User: The target is a sigma factor-like helix-turn-helix DNA-binding protein from Acetobacteraceae, possibly just one domain of it.

Target sequence: MTDNIPMITTPETVVASPYRNVKIAEKRRKGATYKQLADEFSISKERVRQIIARQERIRKQFLERINAPLRHVT

Starting nanobody, numbered sequentially along the chain: QVQLVESGGGLAQAGGSLRLSCAASGRTFSINFMAWFRQPPGKEREFVAAGWVKVDETYYADSVKGRFTISRDNAKNTVYLQMNSLKPEDTAVYYCAAIVLSRGNMLDFRLYWGQGTQVTVSS

Co-folded model of the target and the binder:
Amino acid sequence: MTDNIPMITTPETVVASPYRNVKIAEKRRKGATYKQLADEFSISKERVRQIIARQERIRKQFLERINAPLRHVT
Amino acid sequence: QVQLVESGGGLAQAGGSLRLSCAASGRTFSINFMAWFRQPPGKEREFVAAGWVKVDETYYADSVKGRFTISRDNAKNTVYLQMNSLKPEDTAVYYCAAIVLSRGNMLDFRLYWGQGTQVTVSS
Repeated sequence: MTDNIPMITTPETVVASPYRNVKIAEKRRKGATYKQLADEFSISKERVRQIIARQERIRKQFLERINAPLRHVT
Repeated sequence: QVQLVESGGGLAQAGGSLRLSCAASGRTFSINFMAWFRQPPGKEREFVAAGWVKVDETYYADSVKGRFTISRDNAKNTVYLQMNSLKPEDTAVYYCAAIVLSRGNMLDFRLYWGQGTQVTVSS
């Protein structure tokens, strides 16, 4: 019996994809154009735009959570 | 699991610089981010900066953007905070944190804290 089971996750938690998509968002923040990213990663400019929009949303939510761990009153 | 030791705190004058260090040890390969937080006197702990361990992506609080730089030395499992153009309002205990994501989910994470290092900025 193997100890390794393939993980089935939601789109936001796919492990192999997070580093690629984080790299795309990082390079955009450092000035790469959508065309440059599309060419480098062999995807469409529209897909680049969608990836960047998702990554920015996740980044904002992440920063909100780590910046306000003491704000919950329940 | 993971131990964090900060160093480099101290007294600085306004306009000066300090460089903080945070050495991680233990099971460090599980760490996704290294981060800096601070707690000013009489205030809640607040986020300062974070960086991914495996990619060159960093995040900064607006109050420190352009003045502070997070960097890392992966061979030494060490993260740095270069603090330039210091202001009296930067006075705080600075904490290093390691962030471990549950199953790679950025919205489900655990923080491990260092002991803190005092930074005092006088005019």

Advisor: All structures and binding effects here are computed, and none has been checked by experiment.

User: The binder's Glu57, in CDR2, touches the target's Val22 and Glu26 and forms a salt bridge with Arg29. If E57D were the only change, would predicted binding stay the same?

Advisor: No, it is predicted to increase, and this variant becomes the parent sequence. Asp57 keeps those contacts and adds a salt bridge to target Arg59, so the shorter side chain probably places its charge better between the two arginines. The pose shifts too: binder Thr58 gains a backbone hydrogen bond to Arg59 and binder Glu44 meets target Pro69, while binder Val55 and Ile99 lose touch with target Val22 and Phe62, respectively.

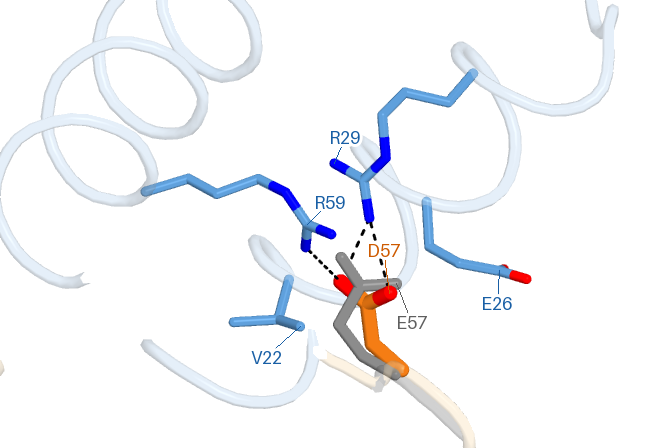
E57D beside target Val22, Glu26, Arg29 and Arg59, with the old side chain gray, the new one orange and target residues blue. Here and below, any dashes link polar atoms that lie close in one sampled model; a bond that most other predictions lack is treated as absent in the text.

User: The binder's Tyr59, in CDR2, lies against target Arg59, Phe62 and Leu63, and its Met106, in CDR3, against Ile58 and Phe62. Is Y59E+M106N likely to harm binding?

Advisor: Yes, it is predicted to be very harmful. No reliable pose emerges. Putting polar groups on a largely hydrophobic surface is the likely problem, though the two substitutions' effects cannot be separated.

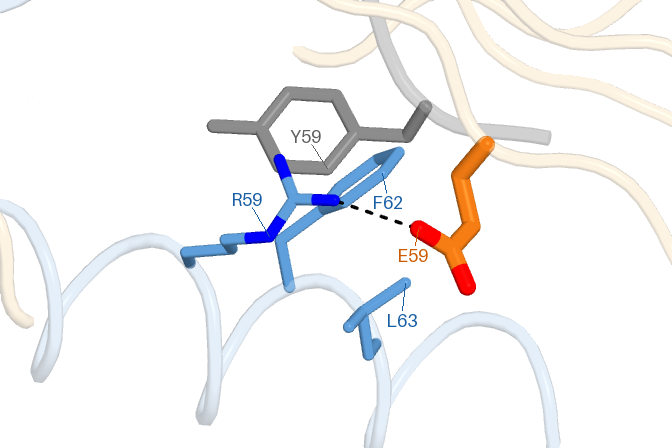
Y59E with target Arg59, Phe62 and Leu63.

User: Is M106L alone, at that contact with target Ile58 and Phe62, expected to enhance or reduce affinity?

Advisor: It is expected to reduce it. Leu106 reaches both residues, but the pose moves and binder Glu44 leaves target Pro69. Methionine's flexible, unbranched chain may fit here better than branched leucine.

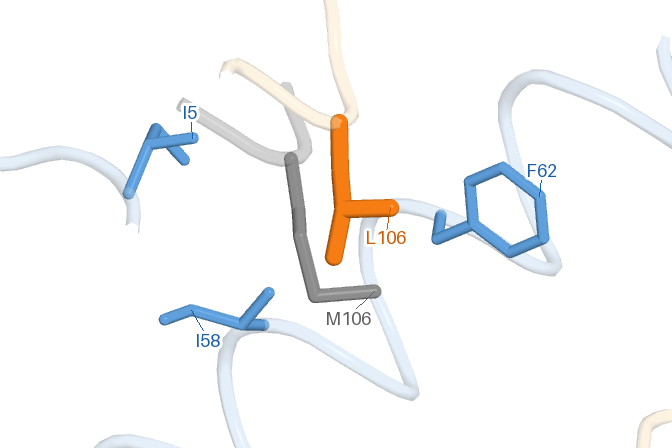
M106L with target Ile58 and Phe62.

User: The binder's Phe33, in CDR1, contacts target Phe62. Categorise F33I: affinity-enhancing, reducing or neutral.

Advisor: Affinity-enhancing in the predictions, so the parent sequence now carries E57D+F33I. Ile33 still touches Phe62, and in the shifted pose binder Asn32 hydrogen-bonds to target Tyr19. A slimmer hydrophobic side chain may let the loop settle more favorably.

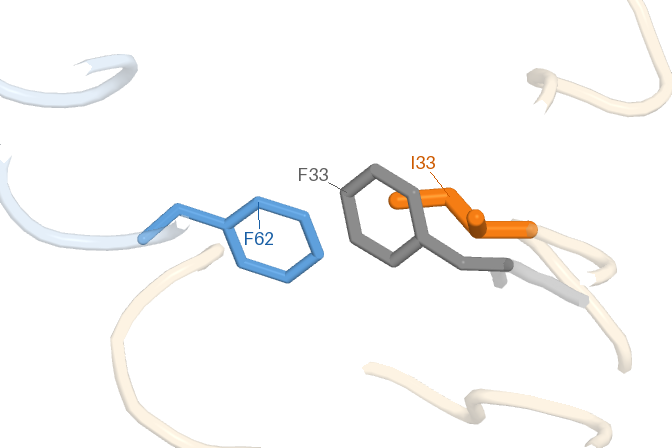
F33I with target Phe62.

User: The binder's Leu111, in CDR3, has no consistent contact with the target. With L111E as the only difference from the parent sequence, would predicted binding hold steady?

Advisor: No, it is predicted to fall sharply, and the binder's placement becomes uncertain. Target contacts don't explain this. Perhaps leucine supports the loop's own shape in a way a charged residue cannot.

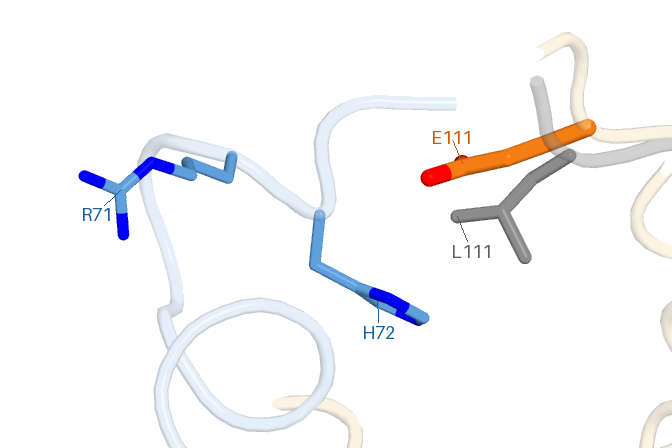
L111E with target Arg71 and His72.

User: In the current parent sequence, CDR2's Val55 touches target Tyr19 and Val22, while Asp57 touches Val22 and Glu26 and pairs with Arg29 and Arg59. Is V55R+D57Q likely to be harmful?

Advisor: Yes, severely so by prediction, with no dependable model of the complex. The variant removes the charge behind two salt bridges and puts a long cation in a nonpolar contact near the target's basic residues. Either could be responsible.

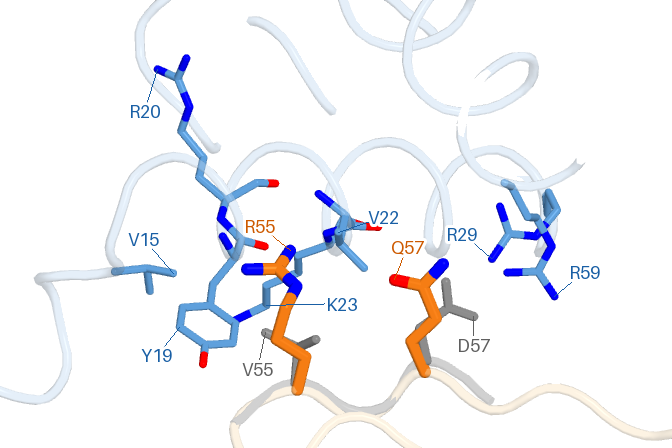
V55R+D57Q with target Tyr19, Val22, Lys23, Arg29 and Arg59.

User: Binder Tyr59 rests on target Arg59, Phe62 and Leu63. Should Y59F be expected to raise or lower affinity?

Advisor: Neither: predicted binding is about the same, and the parent sequence keeps tyrosine. Phenylalanine makes the same three contacts, suggesting that the ring matters and the hydroxyl adds little.

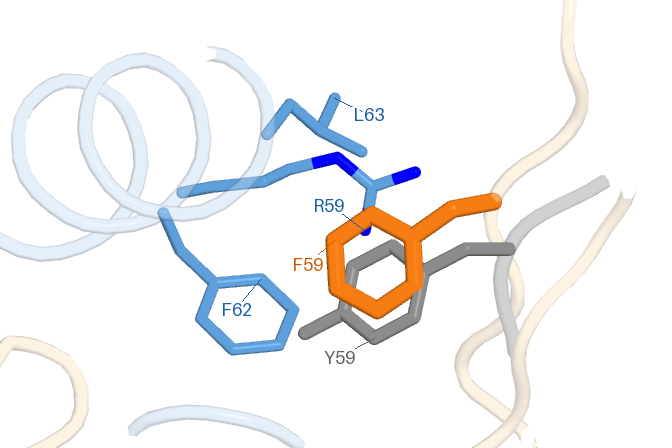
Y59F with target Arg59, Phe62 and Leu63.

User: The binder's Leu107, in CDR3, meets target Gln61 and Phe62, and its backbone hydrogen-bonds to Arg65. How would you categorise L107W?

Advisor: As strongly affinity-reducing in the predictions, which give no trustworthy pose. Tryptophan may be too bulky to fit while the loop stays close enough for that hydrogen bond.

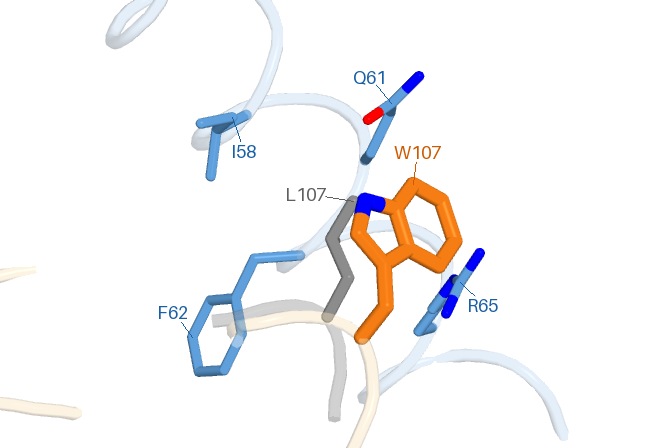
L107W with target Ile58, Gln61, Phe62 and Arg65.

User: If V55T were the only change, at the binder's contact with target Tyr19 and Val22, would predicted binding remain the same?

Advisor: No, it is predicted to decrease. Thr55 touches Tyr19 and Lys23 but loses Val22, and binder Asp56 ends up near the like-charged target Glu26. Threonine resembles valine in shape, so trading a methyl for a hydroxyl probably weakens the hydrophobic contact.

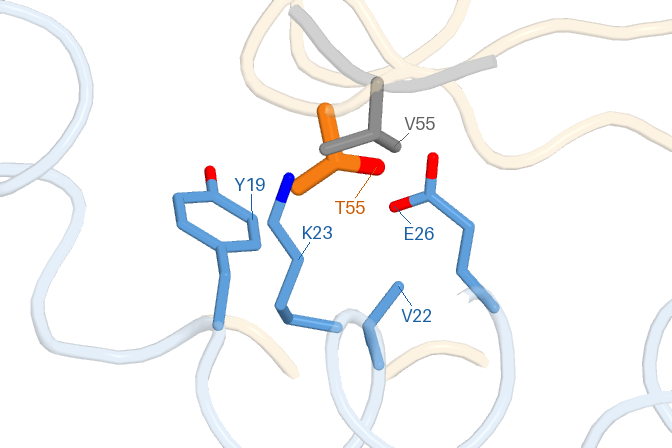
V55T with target Tyr19, Val22, Lys23 and Glu26.

User: Is Y59H, at the binder's contact with target Arg59, Phe62 and Leu63, likely to hurt binding?

Advisor: Yes, a large loss is predicted, and no convincing binding arrangement appears. Since phenylalanine is tolerated, histidine's ring is probably too small and polar for this patch.

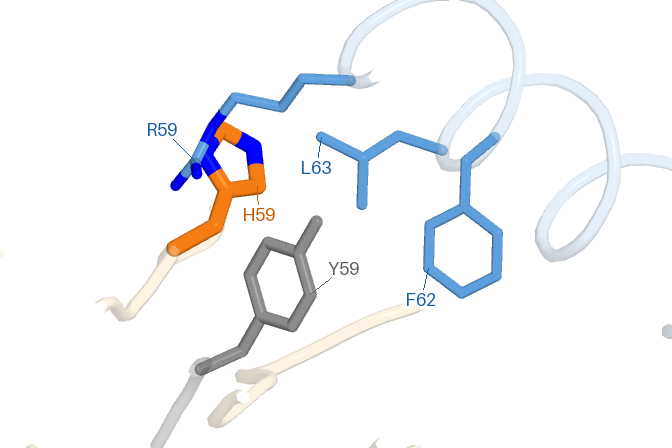
Y59H with target Arg59, Phe62 and Leu63.

User: The binder's Trp52, in CDR2, lies against target Tyr19 and Val22. Is W52M expected to be enhancing or reducing?

Advisor: It is expected to reduce affinity greatly. Met52 keeps only Val22, and binder Asn32 also loses its hydrogen bond to Tyr19. The broad indole ring seems to span both target residues in a way that methionine cannot.

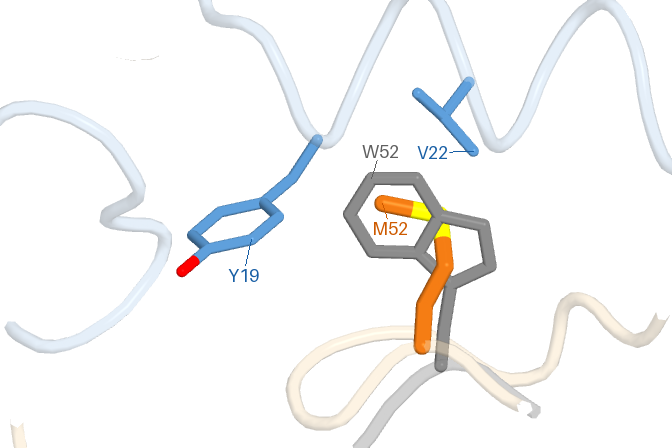
W52M with target Tyr19 and Val22.

User: Binder Val55 contacts target Tyr19 and Val22, and binder Phe109, in CDR3, contacts Phe62, Arg65 and Ile66. Which category fits V55P+F109L?

Advisor: Affinity-reducing, by a wide predicted margin, with the pose left unresolved. Proline could distort CDR2, and leucine offers less surface than phenylalanine, but neither substitution is assessed alone.

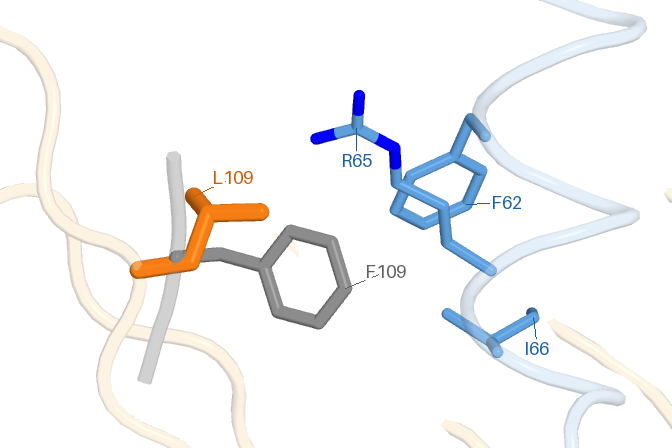
F109L with target Phe62, Arg65 and Ile66.

User: The binder's Ile99, in CDR3, touches target Phe62 in the current parent sequence. Would I99Q alone leave predicted binding unchanged?

Advisor: No, it is predicted to drop steeply, and the binder finds no well-defined position. A polar amide is probably a poor fit among the nonpolar side chains surrounding Phe62.

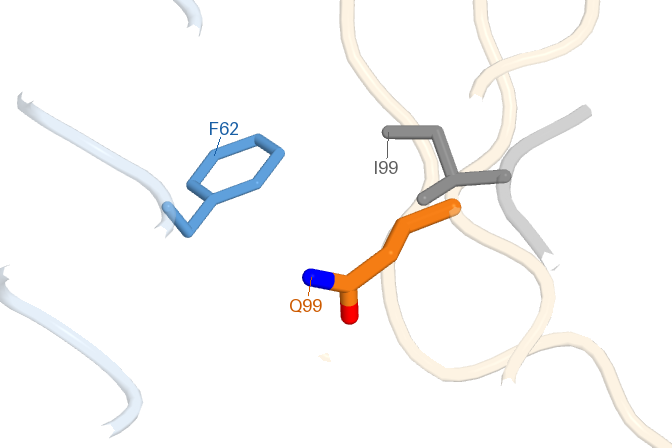
I99Q with target Phe62.

User: Binder Val55 sits against target Tyr19 and Val22, while binder Leu107 touches Gln61 and Phe62 and makes a backbone hydrogen bond to Arg65. Is V55T+L107I likely to be harmful?

Advisor: Yes, it is predicted to be very harmful, and the complex cannot be modelled with confidence. V55T alone costs less, which suggests that isoleucine adds to the damage in this pairing, perhaps by branching closer to the backbone.

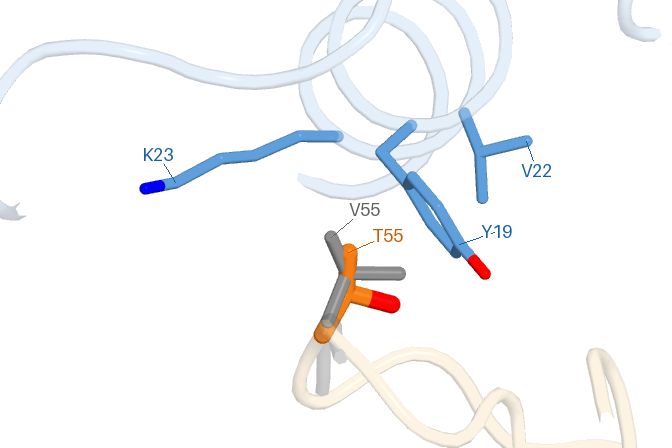
V55T with target Tyr19, Val22 and Lys23.

User: Is V55I, at the same contact with target Tyr19 and Val22, expected to enhance or reduce affinity?

Advisor: It is expected to do neither, so valine stays. Ile55 holds both contacts. Together with the threonine result, this suggests that nonpolar character matters more here than one extra carbon.

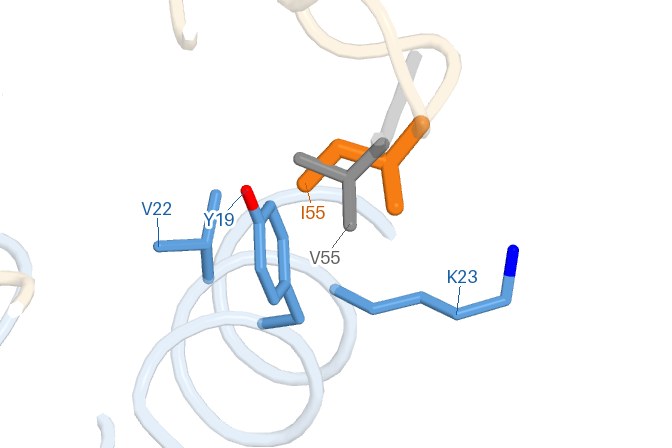
V55I with target Tyr19, Val22 and Lys23.

User: Binder Asp57 touches target Val22 and Glu26 and forms salt bridges with Arg29 and Arg59. Categorise D57M.

Advisor: Strongly affinity-reducing, according to the predictions. Met57 still touches Val22 and Glu26, but both salt bridges disappear, as does the backbone hydrogen bond from binder Thr58 to target Arg59. The negative charge appears to be this position's main contribution.

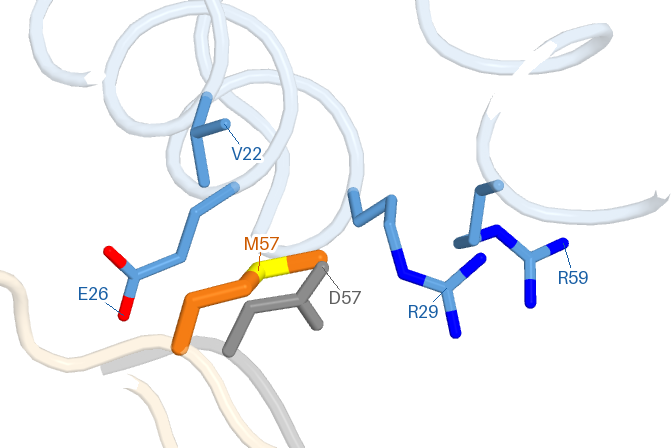
D57M with target Val22, Glu26, Arg29 and Arg59.

User: Binder Ile33 contacts target Phe62, while binder Val53, in CDR2, makes no lasting target contact. If I33M+V53T were the only difference from the parent sequence, would predicted binding be the same?

Advisor: No, it is predicted to increase, and both substitutions join the parent sequence. Met33 keeps the Phe62 contact and Thr53 just grazes target Tyr19, while the binder's framework residue Phe47 loses target Leu63. These small changes don't clearly explain the gain, and neither substitution can be credited alone.

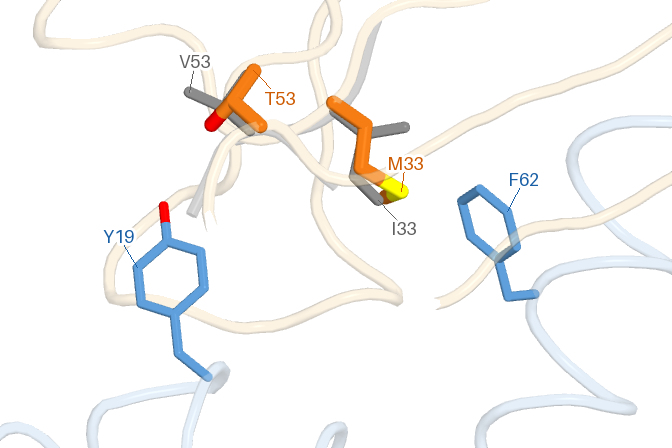
I33M+V53T with target Tyr19 and Phe62.

User: The binder's Lys54, in CDR2, leans on target Tyr19. Is K54R likely to harm binding?

Advisor: No, it is predicted to be neutral, and lysine is retained. Arg54 keeps the contact and adds a hydrogen bond to Tyr19, whose benefit may be offset by the loss of hydrogen bonds to water.

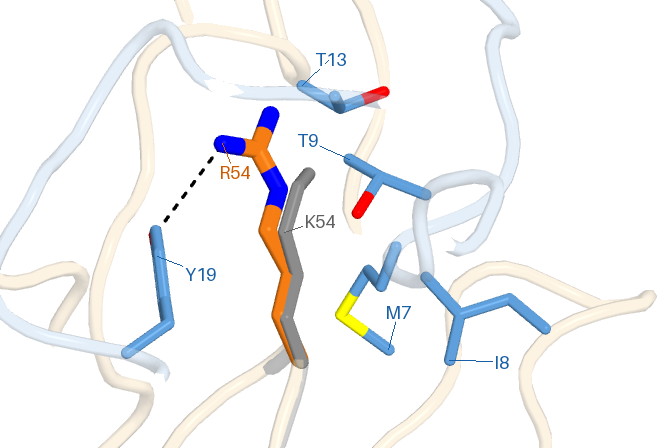
K54R with target Tyr19 and nearby Met7, Ile8, Thr9 and Thr13.

User: Which design is best overall, and what does this target want from a binder?

Advisor: The best carries F33M+V53T+E57D relative to the start. It is predicted to bind far better than the starting nanobody, though confidence in its modelled interface is only moderate.

Final sequence: QVQLVESGGGLAQAGGSLRLSCAASGRTFSINMMAWFRQPPGKEREFVAAGWTKVDDTYYADSVKGRFTISRDNAKNTVYLQMNSLKPEDTAVYYCAAIVLSRGNMLDFRLYWGQGTQVTVSS

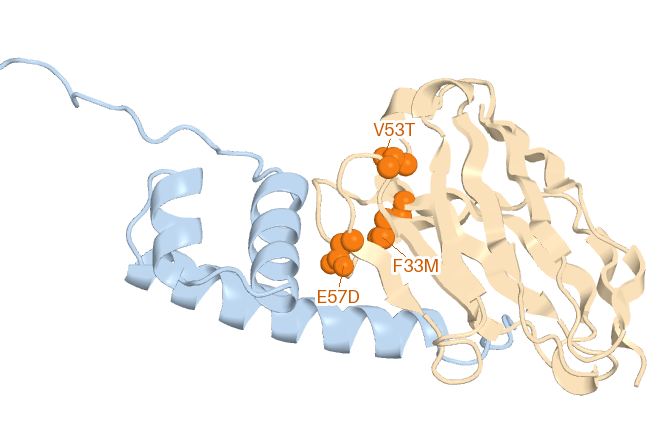
The final complex, with the target pale blue, the binder pale orange and the side chains that differ from the start as orange spheres.

The predictions favor hydrophobic coverage of the helix around target Phe62. The binder supplies this with a tyrosine or phenylalanine at 59, methionine at 106, leucine at 107, phenylalanine at 109 and a nonpolar residue such as isoleucine at 99. At 33, isoleucine is preferred to phenylalanine, and methionine does well alongside Thr53. Binder Phe37 and Phe47 extend the contact to target Ile66, although their importance is unexamined.

At target Tyr19 and Val22, the predictions favor the binder's broad Trp52 ring and a valine or isoleucine at 55, with lysine or arginine equally acceptable at 54. Between target Arg29 and Arg59, they favor a short acidic side chain, the binder's Asp57.

They argue against removing that charge, putting polar residues at binder positions 55, 59 or 99, shrinking Trp52, or changing the shape of Met106 or the bulk of Leu107. They also argue against an acidic residue at binder position 111, even though Leu111 has no steady contact with the target.